Interviewer: How does a small protein grip a site where an exposed tryptophan and other hydrophobic side chains sit among acidic groups that prefer water? The target is a thiol-disulfide isomerase from Candidatus Kinetoplastibacterium.

Target sequence: MILTPDKKIELLKNNDNSFLIACLCAEWCGICREYKSKFHELSEKMTEHYFYWIDVEENIDLINDEDITDFPTILIQNRRKIFFLGPVNTNINRLIKIIGNINLNDQNISTNIPNIWEKLEKN

Starting minibinder: NFEELDKYFEELREYPRVYFALKFVRGYGSPEEQREALRKKSHEDDYEELLREMREALREVKQ

Co-folded model of the target and the binder:
């Protein structure tokens, strides 16, 4: 399911296997245009997950960590922890493999980026 | 070029487009490498406009 900036995330389920999958991009980035359509198409196939496109230019207070220096960057989390944070190429199959390899018992990724799920719930 | 922008990094948060482009180029060492990296990453229609925006933002934050 694709989320947009003005969609509420109150579709939260009691299911820890439903992830928030965010793609962080800057508008000036050329490869993000191609990736956005692939990201949207994947969201229609993986309806158990919440796909969220984040324009960092519009969300600087959300994404002010120095860890985000390249685009596109994928962040995958549930309500409790972050499972993946890193740059990806435009091959959508890489994202599919990353999602498929997530183990709920994996250690939380320590970062200065706030848990986006919690921020979206509060508003 | 980018070195002067970097002196005002925190003030450039008021110009998010410039701010994130500057964060991207900080990973490159020389001015030539930084320009080439930004050119390759930018959409072809955006690169020259982005450079103009950087110069304008610099003028604004120096005032």
């Amino acid at each position: 399911m694709i989320l947009t900036p003005d969609k509420k995330i109150e579709l939260l389920k009691n299911n820890d296997n439903s992830f928030l999958i965010a793609c962080l991009c800057a508008e000036w980035c050329g490869i993000c245009r191609e990736y956005k359509s692939k990201f949207h198409e994947l969201s229609e196939k993986m309806t158990e997950h919440y796909f969220y496109w984040i324009d960092v230019e519009e969300n600087i207070d959300l994404i002010n960590d120095e860890d985000i220096t390249d685009f596109p960057t994928i962040l995958i989390q549930n309500r409790r922890k972050i499972f993946f944070l890193g740059p990806v190429n435009t091959n959508i199959n890489r994202l599919i493999k990353i999602i498929g390899n997530i183990n709920l018992n994996d250690q939380n990724i320590s970062t200065n980026i706030p848990n986006i799920w919690e921020k979206l719930e509060k508003n | 070029n980018f070195e002067e922008l970097d002196k005002y990094f925190e003030e450039l948060r008021e110009y998010p487009r410039v701010y994130f482009a500057l964060k991207f180029v900080r990973g490159y060492g020389s001015p030539e490498e930084q320009r080439e990296a930004l050119r390759k990453k930018s959409h072809e229609d955006d690169y020259e406009e982005l450079l103009r925006e950087m110069r304008e933002a610099l003028r604004e934050v120096k005032q």

Designer: Every structure and outcome here is computed, not measured. Mutated positions always belong to the binder.

Interviewer: Take R to L at position 17, F to Y at position 20 and L to F at position 50.

Designer: R17 pairs with target E57 and, like L50, touches target W28; F20 meets target V56, I60 and F71. The mutant is predicted to destabilize the complex greatly. No reliable pose emerges, perhaps because a charge pair disappears and a hydroxyl enters a hydrophobic patch.

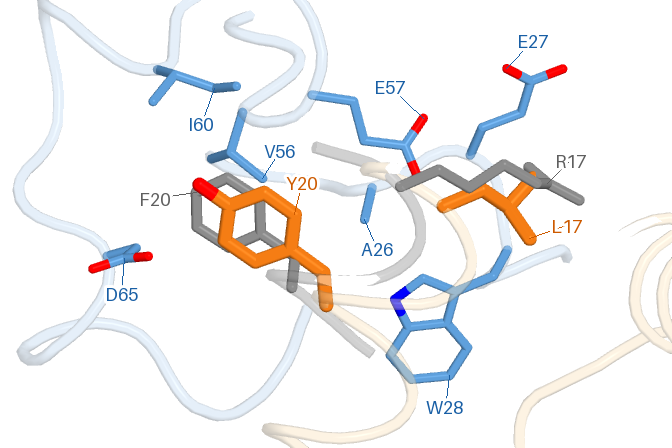
F to Y at position 20 and R to L at position 17 near target V56 and E57, with old side chains gray, new ones orange and target residues blue. Each close-up shows one of several predicted models, with close polar atoms joined by dashes; the description keeps to bonds found in a majority of the models.

Interviewer: And F to G at position 20, A to V at position 21 and L to P at position 38?

Designer: F20 covers that patch, while A21 and L38 touch target W28. Binding is far less likely, by the model. Placement is uncertain; glycine and proline probably cost packing and weaken their helices.

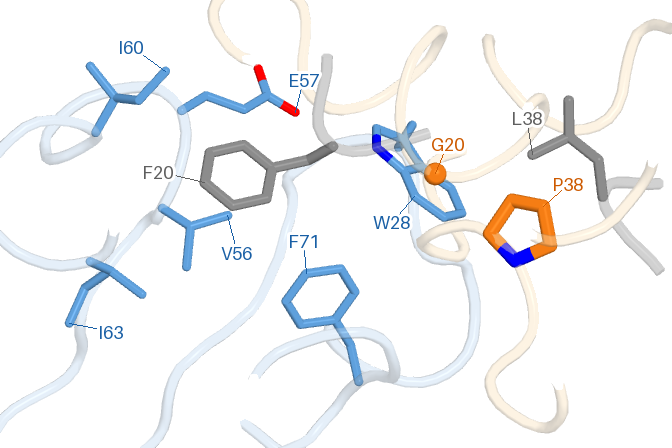
F to G at position 20 and L to P at position 38, overlaid on the earlier pose near target W28 and F71.

Interviewer: P to S at position 16, with L to E at position 38?

Designer: P16 rests against target E57, L38 against target W28. The pair is predicted to be strongly deleterious, leaving no dependable pose. Glutamate may be a poor neighbor for the tryptophan ring.

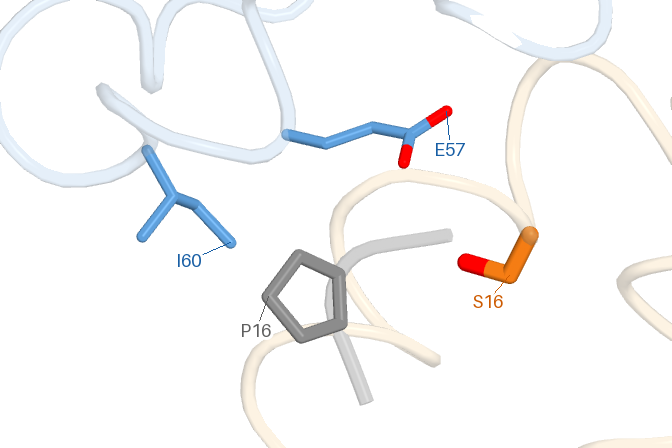
P to S at position 16, overlaid on the earlier pose near target E57 and I60.

Interviewer: G to N at position 27, S to A at position 42 and D to Q at position 46?

Designer: G27 has no steady contact, S42 grazes target W28 and G30, and D46 lies against that tryptophan. This mutant is predicted to stabilize the complex and becomes the running best. N27 brushes target T69, A42 and Q46 retain the old contacts, and binder D45 pairs with target R33, though binder R17 leaves the tryptophan. Removing a charge beside the ring may help.

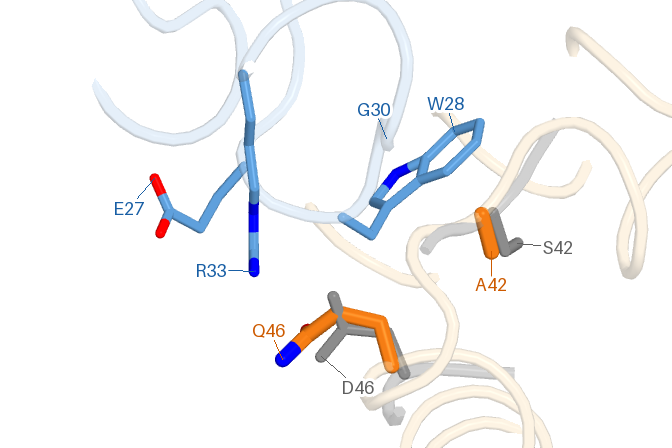
D to Q at position 46 and S to A at position 42 near target W28 and G30.

Interviewer: What about F to L at position 24, K to R at position 41 and H to V at position 43?

Designer: All three touch target W28. K41 also pairs with target D70 and hydrogen-bonds to the target backbone at G30 and F71. The model makes binding far less likely, with no trustworthy pose. Arginine keeps the charge but may not fit lysine's bonding geometry.

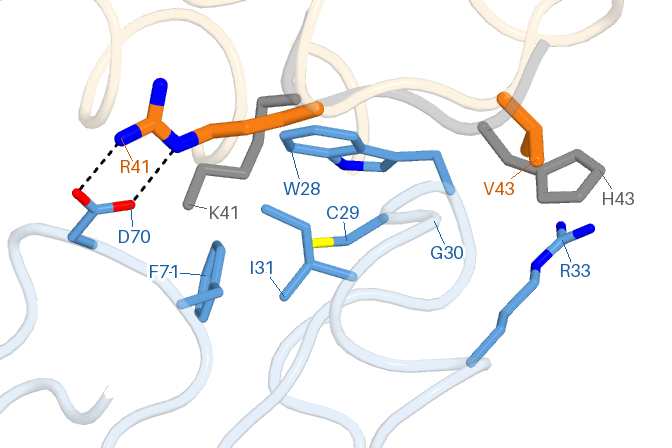
K to R at position 41 and H to V at position 43 near target W28 and D70.

Interviewer: R to V at position 17, F to W at position 20 and Q to F at position 46?

Designer: The originals meet the target's E57, hydrophobic patch and W28, respectively. The combination is predicted to be deleterious. W20 bonds to the backbone of target V56, and V17 and F46 still pack, but salt bridges to target E57 and R33 vanish. Those losses may outweigh the gain.

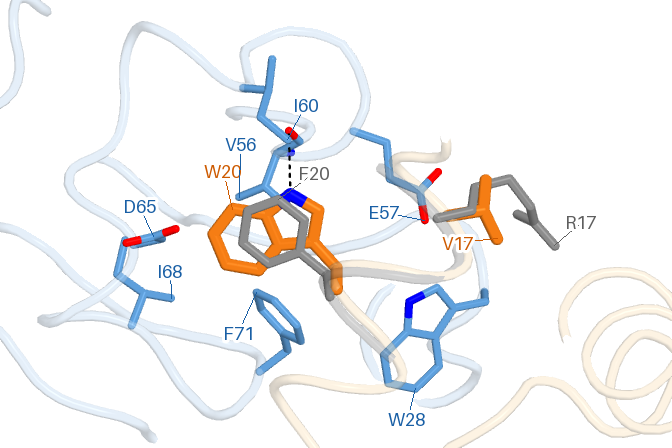
F to W at position 20 and R to V at position 17 near target V56 and E57.

Interviewer: K to Y at position 41, D to E at position 45 and Q to N at position 46?

Designer: K41 and D45 form salt bridges with target D70 and R33; Q46 touches target W28. Severe destabilization is predicted. The pose is unresolved, plausibly because tyrosine cannot replace lysine's charge.

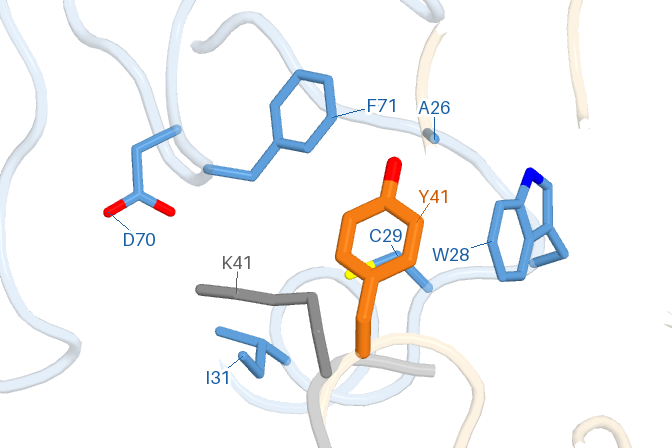
K to Y at position 41 near target D70 and F71.

Interviewer: Suppose D to E at position 45 comes with R to E at position 55.

Designer: Both sit in helix 4, where D45 pairs with target R33 and R55 has no lasting partner. The mutant is predicted to be beneficial and becomes the running best. Neither glutamate holds the target, although binder R17 gains a bridge to target E27. The contacts don't clearly explain the improvement.

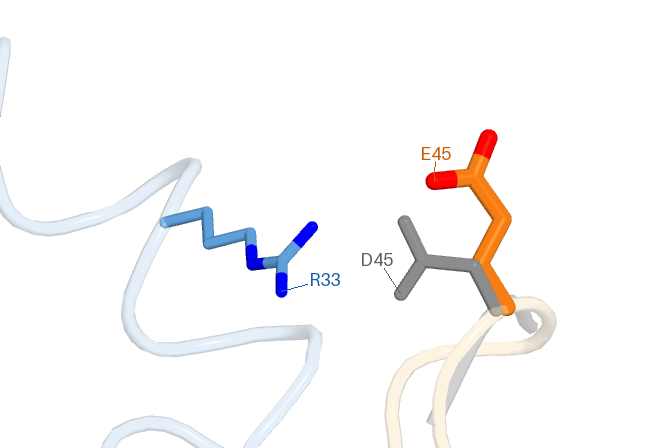
D to E at position 45 near target R33.

Interviewer: K to N at position 23 and H to D at position 43?

Designer: K23 bonds to the target backbone at D65 and I68; H43, in a loop, bonds to target W28 and R33. By the model, this mutant is far less likely to bind. Both replacements lose contact and the binder shifts. Added negative charge probably suits this acidic site poorly.

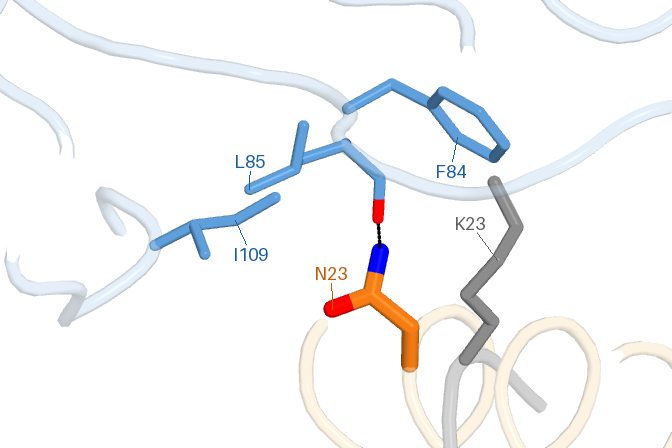
K to N at position 23, with the old binder overlaid on the new pose near target F84, L85 and I109.

Interviewer: R to F at position 13, R to W at position 17 and N to Q at position 27?

Designer: R13 pairs with target D65, R17 with target E27 and E57, and N27 bonds to the backbone of target T69. The changes are predicted to be highly deleterious. No convincing pose remains, perhaps because aromatic rings cannot balance those acids.

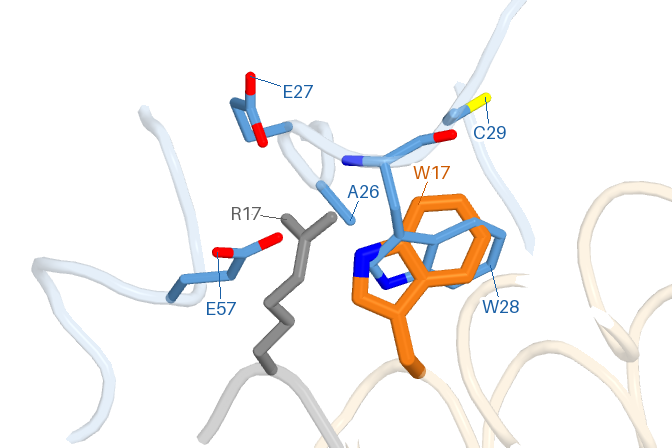
R to W at position 17, overlaid on the earlier pose near target E27 and E57.

Interviewer: Consider K to R at position 23, F to S at position 24 and K to F at position 41.

Designer: Both lysines bond to target backbone, and F24 lies against target W28 and D70. This is predicted to destabilize the complex sharply. The new contacts are uncertain, but losing F24's ring and K41's charge could both matter.

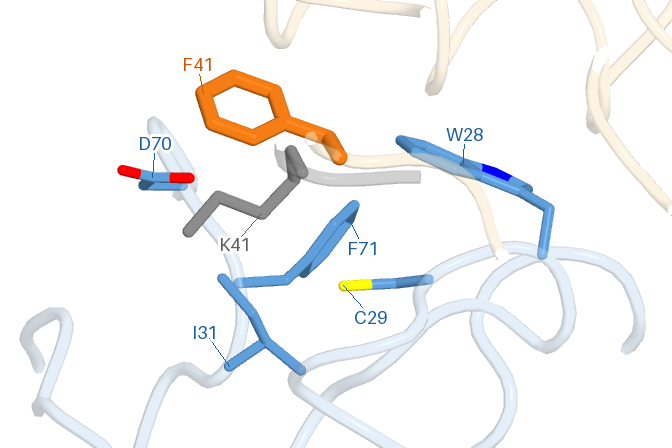
K to F at position 41 near target W28 and D70.

Interviewer: L to F at position 12, K to Y at position 41 and H to I at position 43?

Designer: L12 has no regular contact; K41 and H43 engage target D70 and R33, respectively. Modelled binding becomes far less likely. F12 stays uninvolved, and Y41 and I43 keep their backbone-to-backbone bonds, but bridges to target D70, E27 and E57 disappear. Backbone bonding apparently cannot compensate.

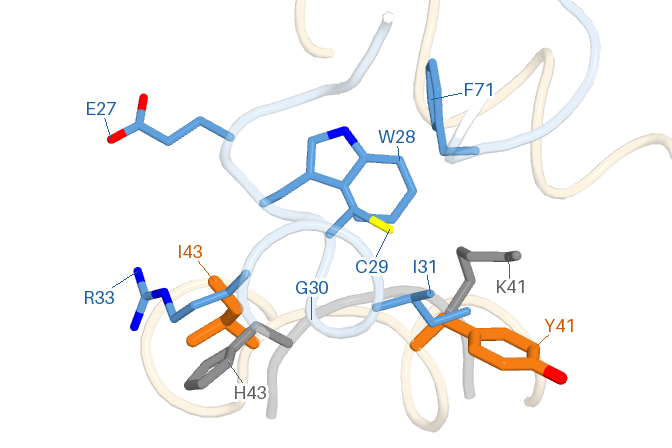
H to I at position 43 and K to Y at position 41 near target W28, G30 and I31.

Interviewer: Y to R at position 19, with K to M at position 41?

Designer: Y19 touches target I60 and bonds to target D65; K41 bridges to target D70. The predicted effect is strongly deleterious, without a settled pose. Methionine resembles lysine's stem but lacks its charged tip, which may be the trouble.

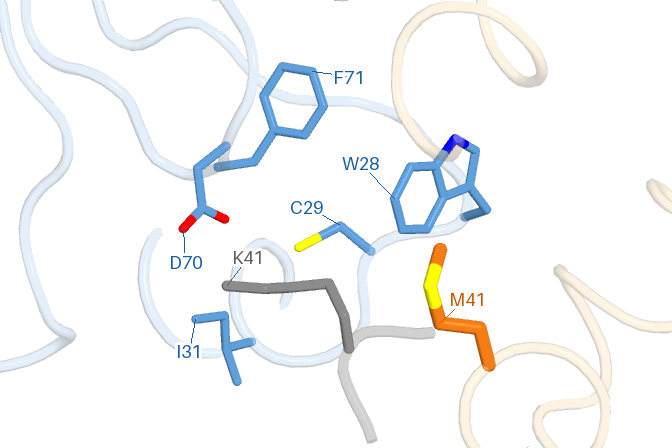
K to M at position 41, overlaid on the earlier pose near target D70 and F71.

Interviewer: A to E at position 21, L to R at position 38 and H to K at position 43?

Designer: All three contact target W28. The model predicts major destabilization and cannot place the binder reliably. Surrounding that ring with charges probably spoils its packing.

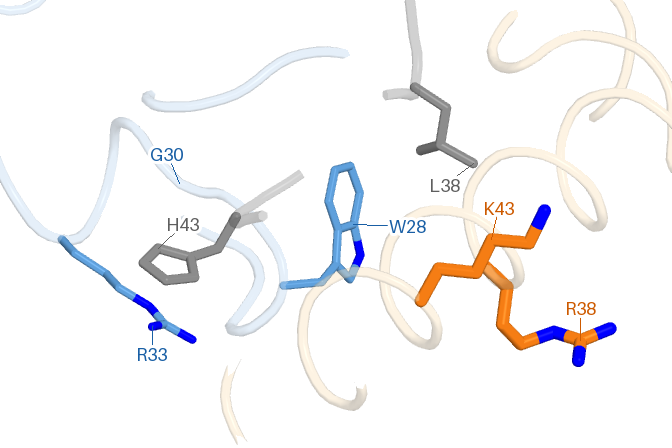
H to K at position 43 and L to R at position 38, overlaid on the earlier pose near target W28 and R33.

Interviewer: F to L at position 9, K to R at position 40 and H to G at position 43?

Designer: Only H43 has steady contacts, with target W28, G30 and R33. This mutant is more likely to bind, by the model, and becomes the running best. L9 and G43 have no lasting contacts, and R40 skims target I31. Binder K23 gains a bridge to target D65, while binder R17 trades its bridge to target E57 for a backbone hydrogen bond with target W28. Glycine may let the loop settle, though its effect isn't isolated.

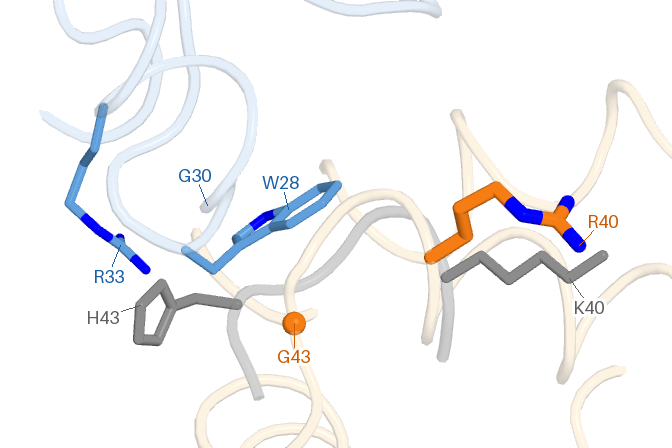
H to G at position 43 and K to R at position 40 near target W28, G30 and R33.

Interviewer: Y to H at position 19, A to M at position 21 and R to I at position 40?

Designer: Y19 meets target I60 and D65, A21 touches target W28, and R40 grazes target I31. The mutant is predicted to be deleterious. H19 keeps its hydrogen bond but packs less, and M21 and I40 retain the old contacts. Binder R17 loses its bond to the tryptophan and Q46 stops packing there, so methionine may crowd it.

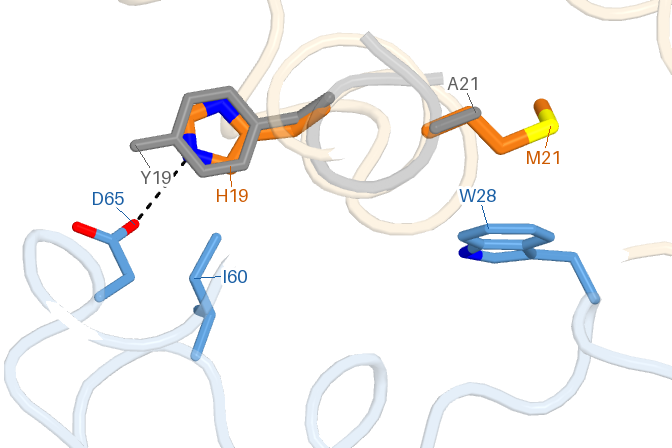
Y to H at position 19 and A to M at position 21 near target W28, I60 and D65.

Interviewer: Which design comes out best?

Designer: The one carrying L9, N27, R40, A42, G43, E45, Q46 and E55, which the model finds far more likely to bind than the start: NFEELDKYLEELREYPRVYFALKFVRNYGSPEEQREALRRKAGEEQYEELLREMEEALREVKQ

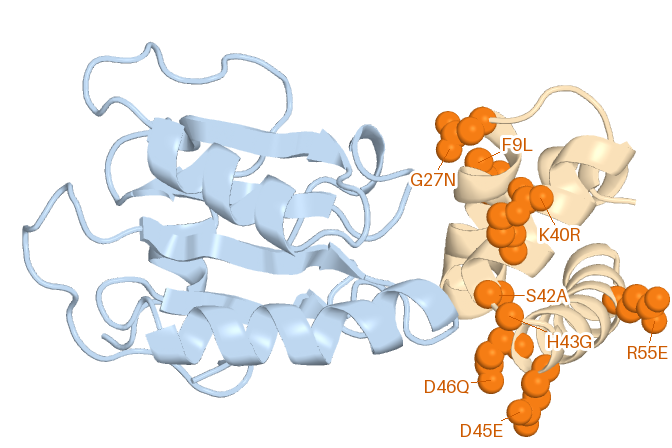
The final complex, with the target pale blue, the binder pale orange and side chains that differ from the start as orange spheres.

Interviewer: What does this target want from a binder?

Designer: The predictions favor uncharged packing around target W28, from binder A21, F24, L38, A42, Q46 and L50, and phenylalanine at position 20 against target V56, I60 and F71. They favor positive side chains facing the acids: binder R13 and K23 at target D65, R17 at target E27, and K41 at target D70. Binder Y19 and N27 add hydrogen bonds, while histidine at position 43 is dispensable.

They disfavor charges at positions 21 and 38, hydrophobic replacements for R17, and every tested substitute for K41. Because mutations always come in groups, each single-position preference remains an inference.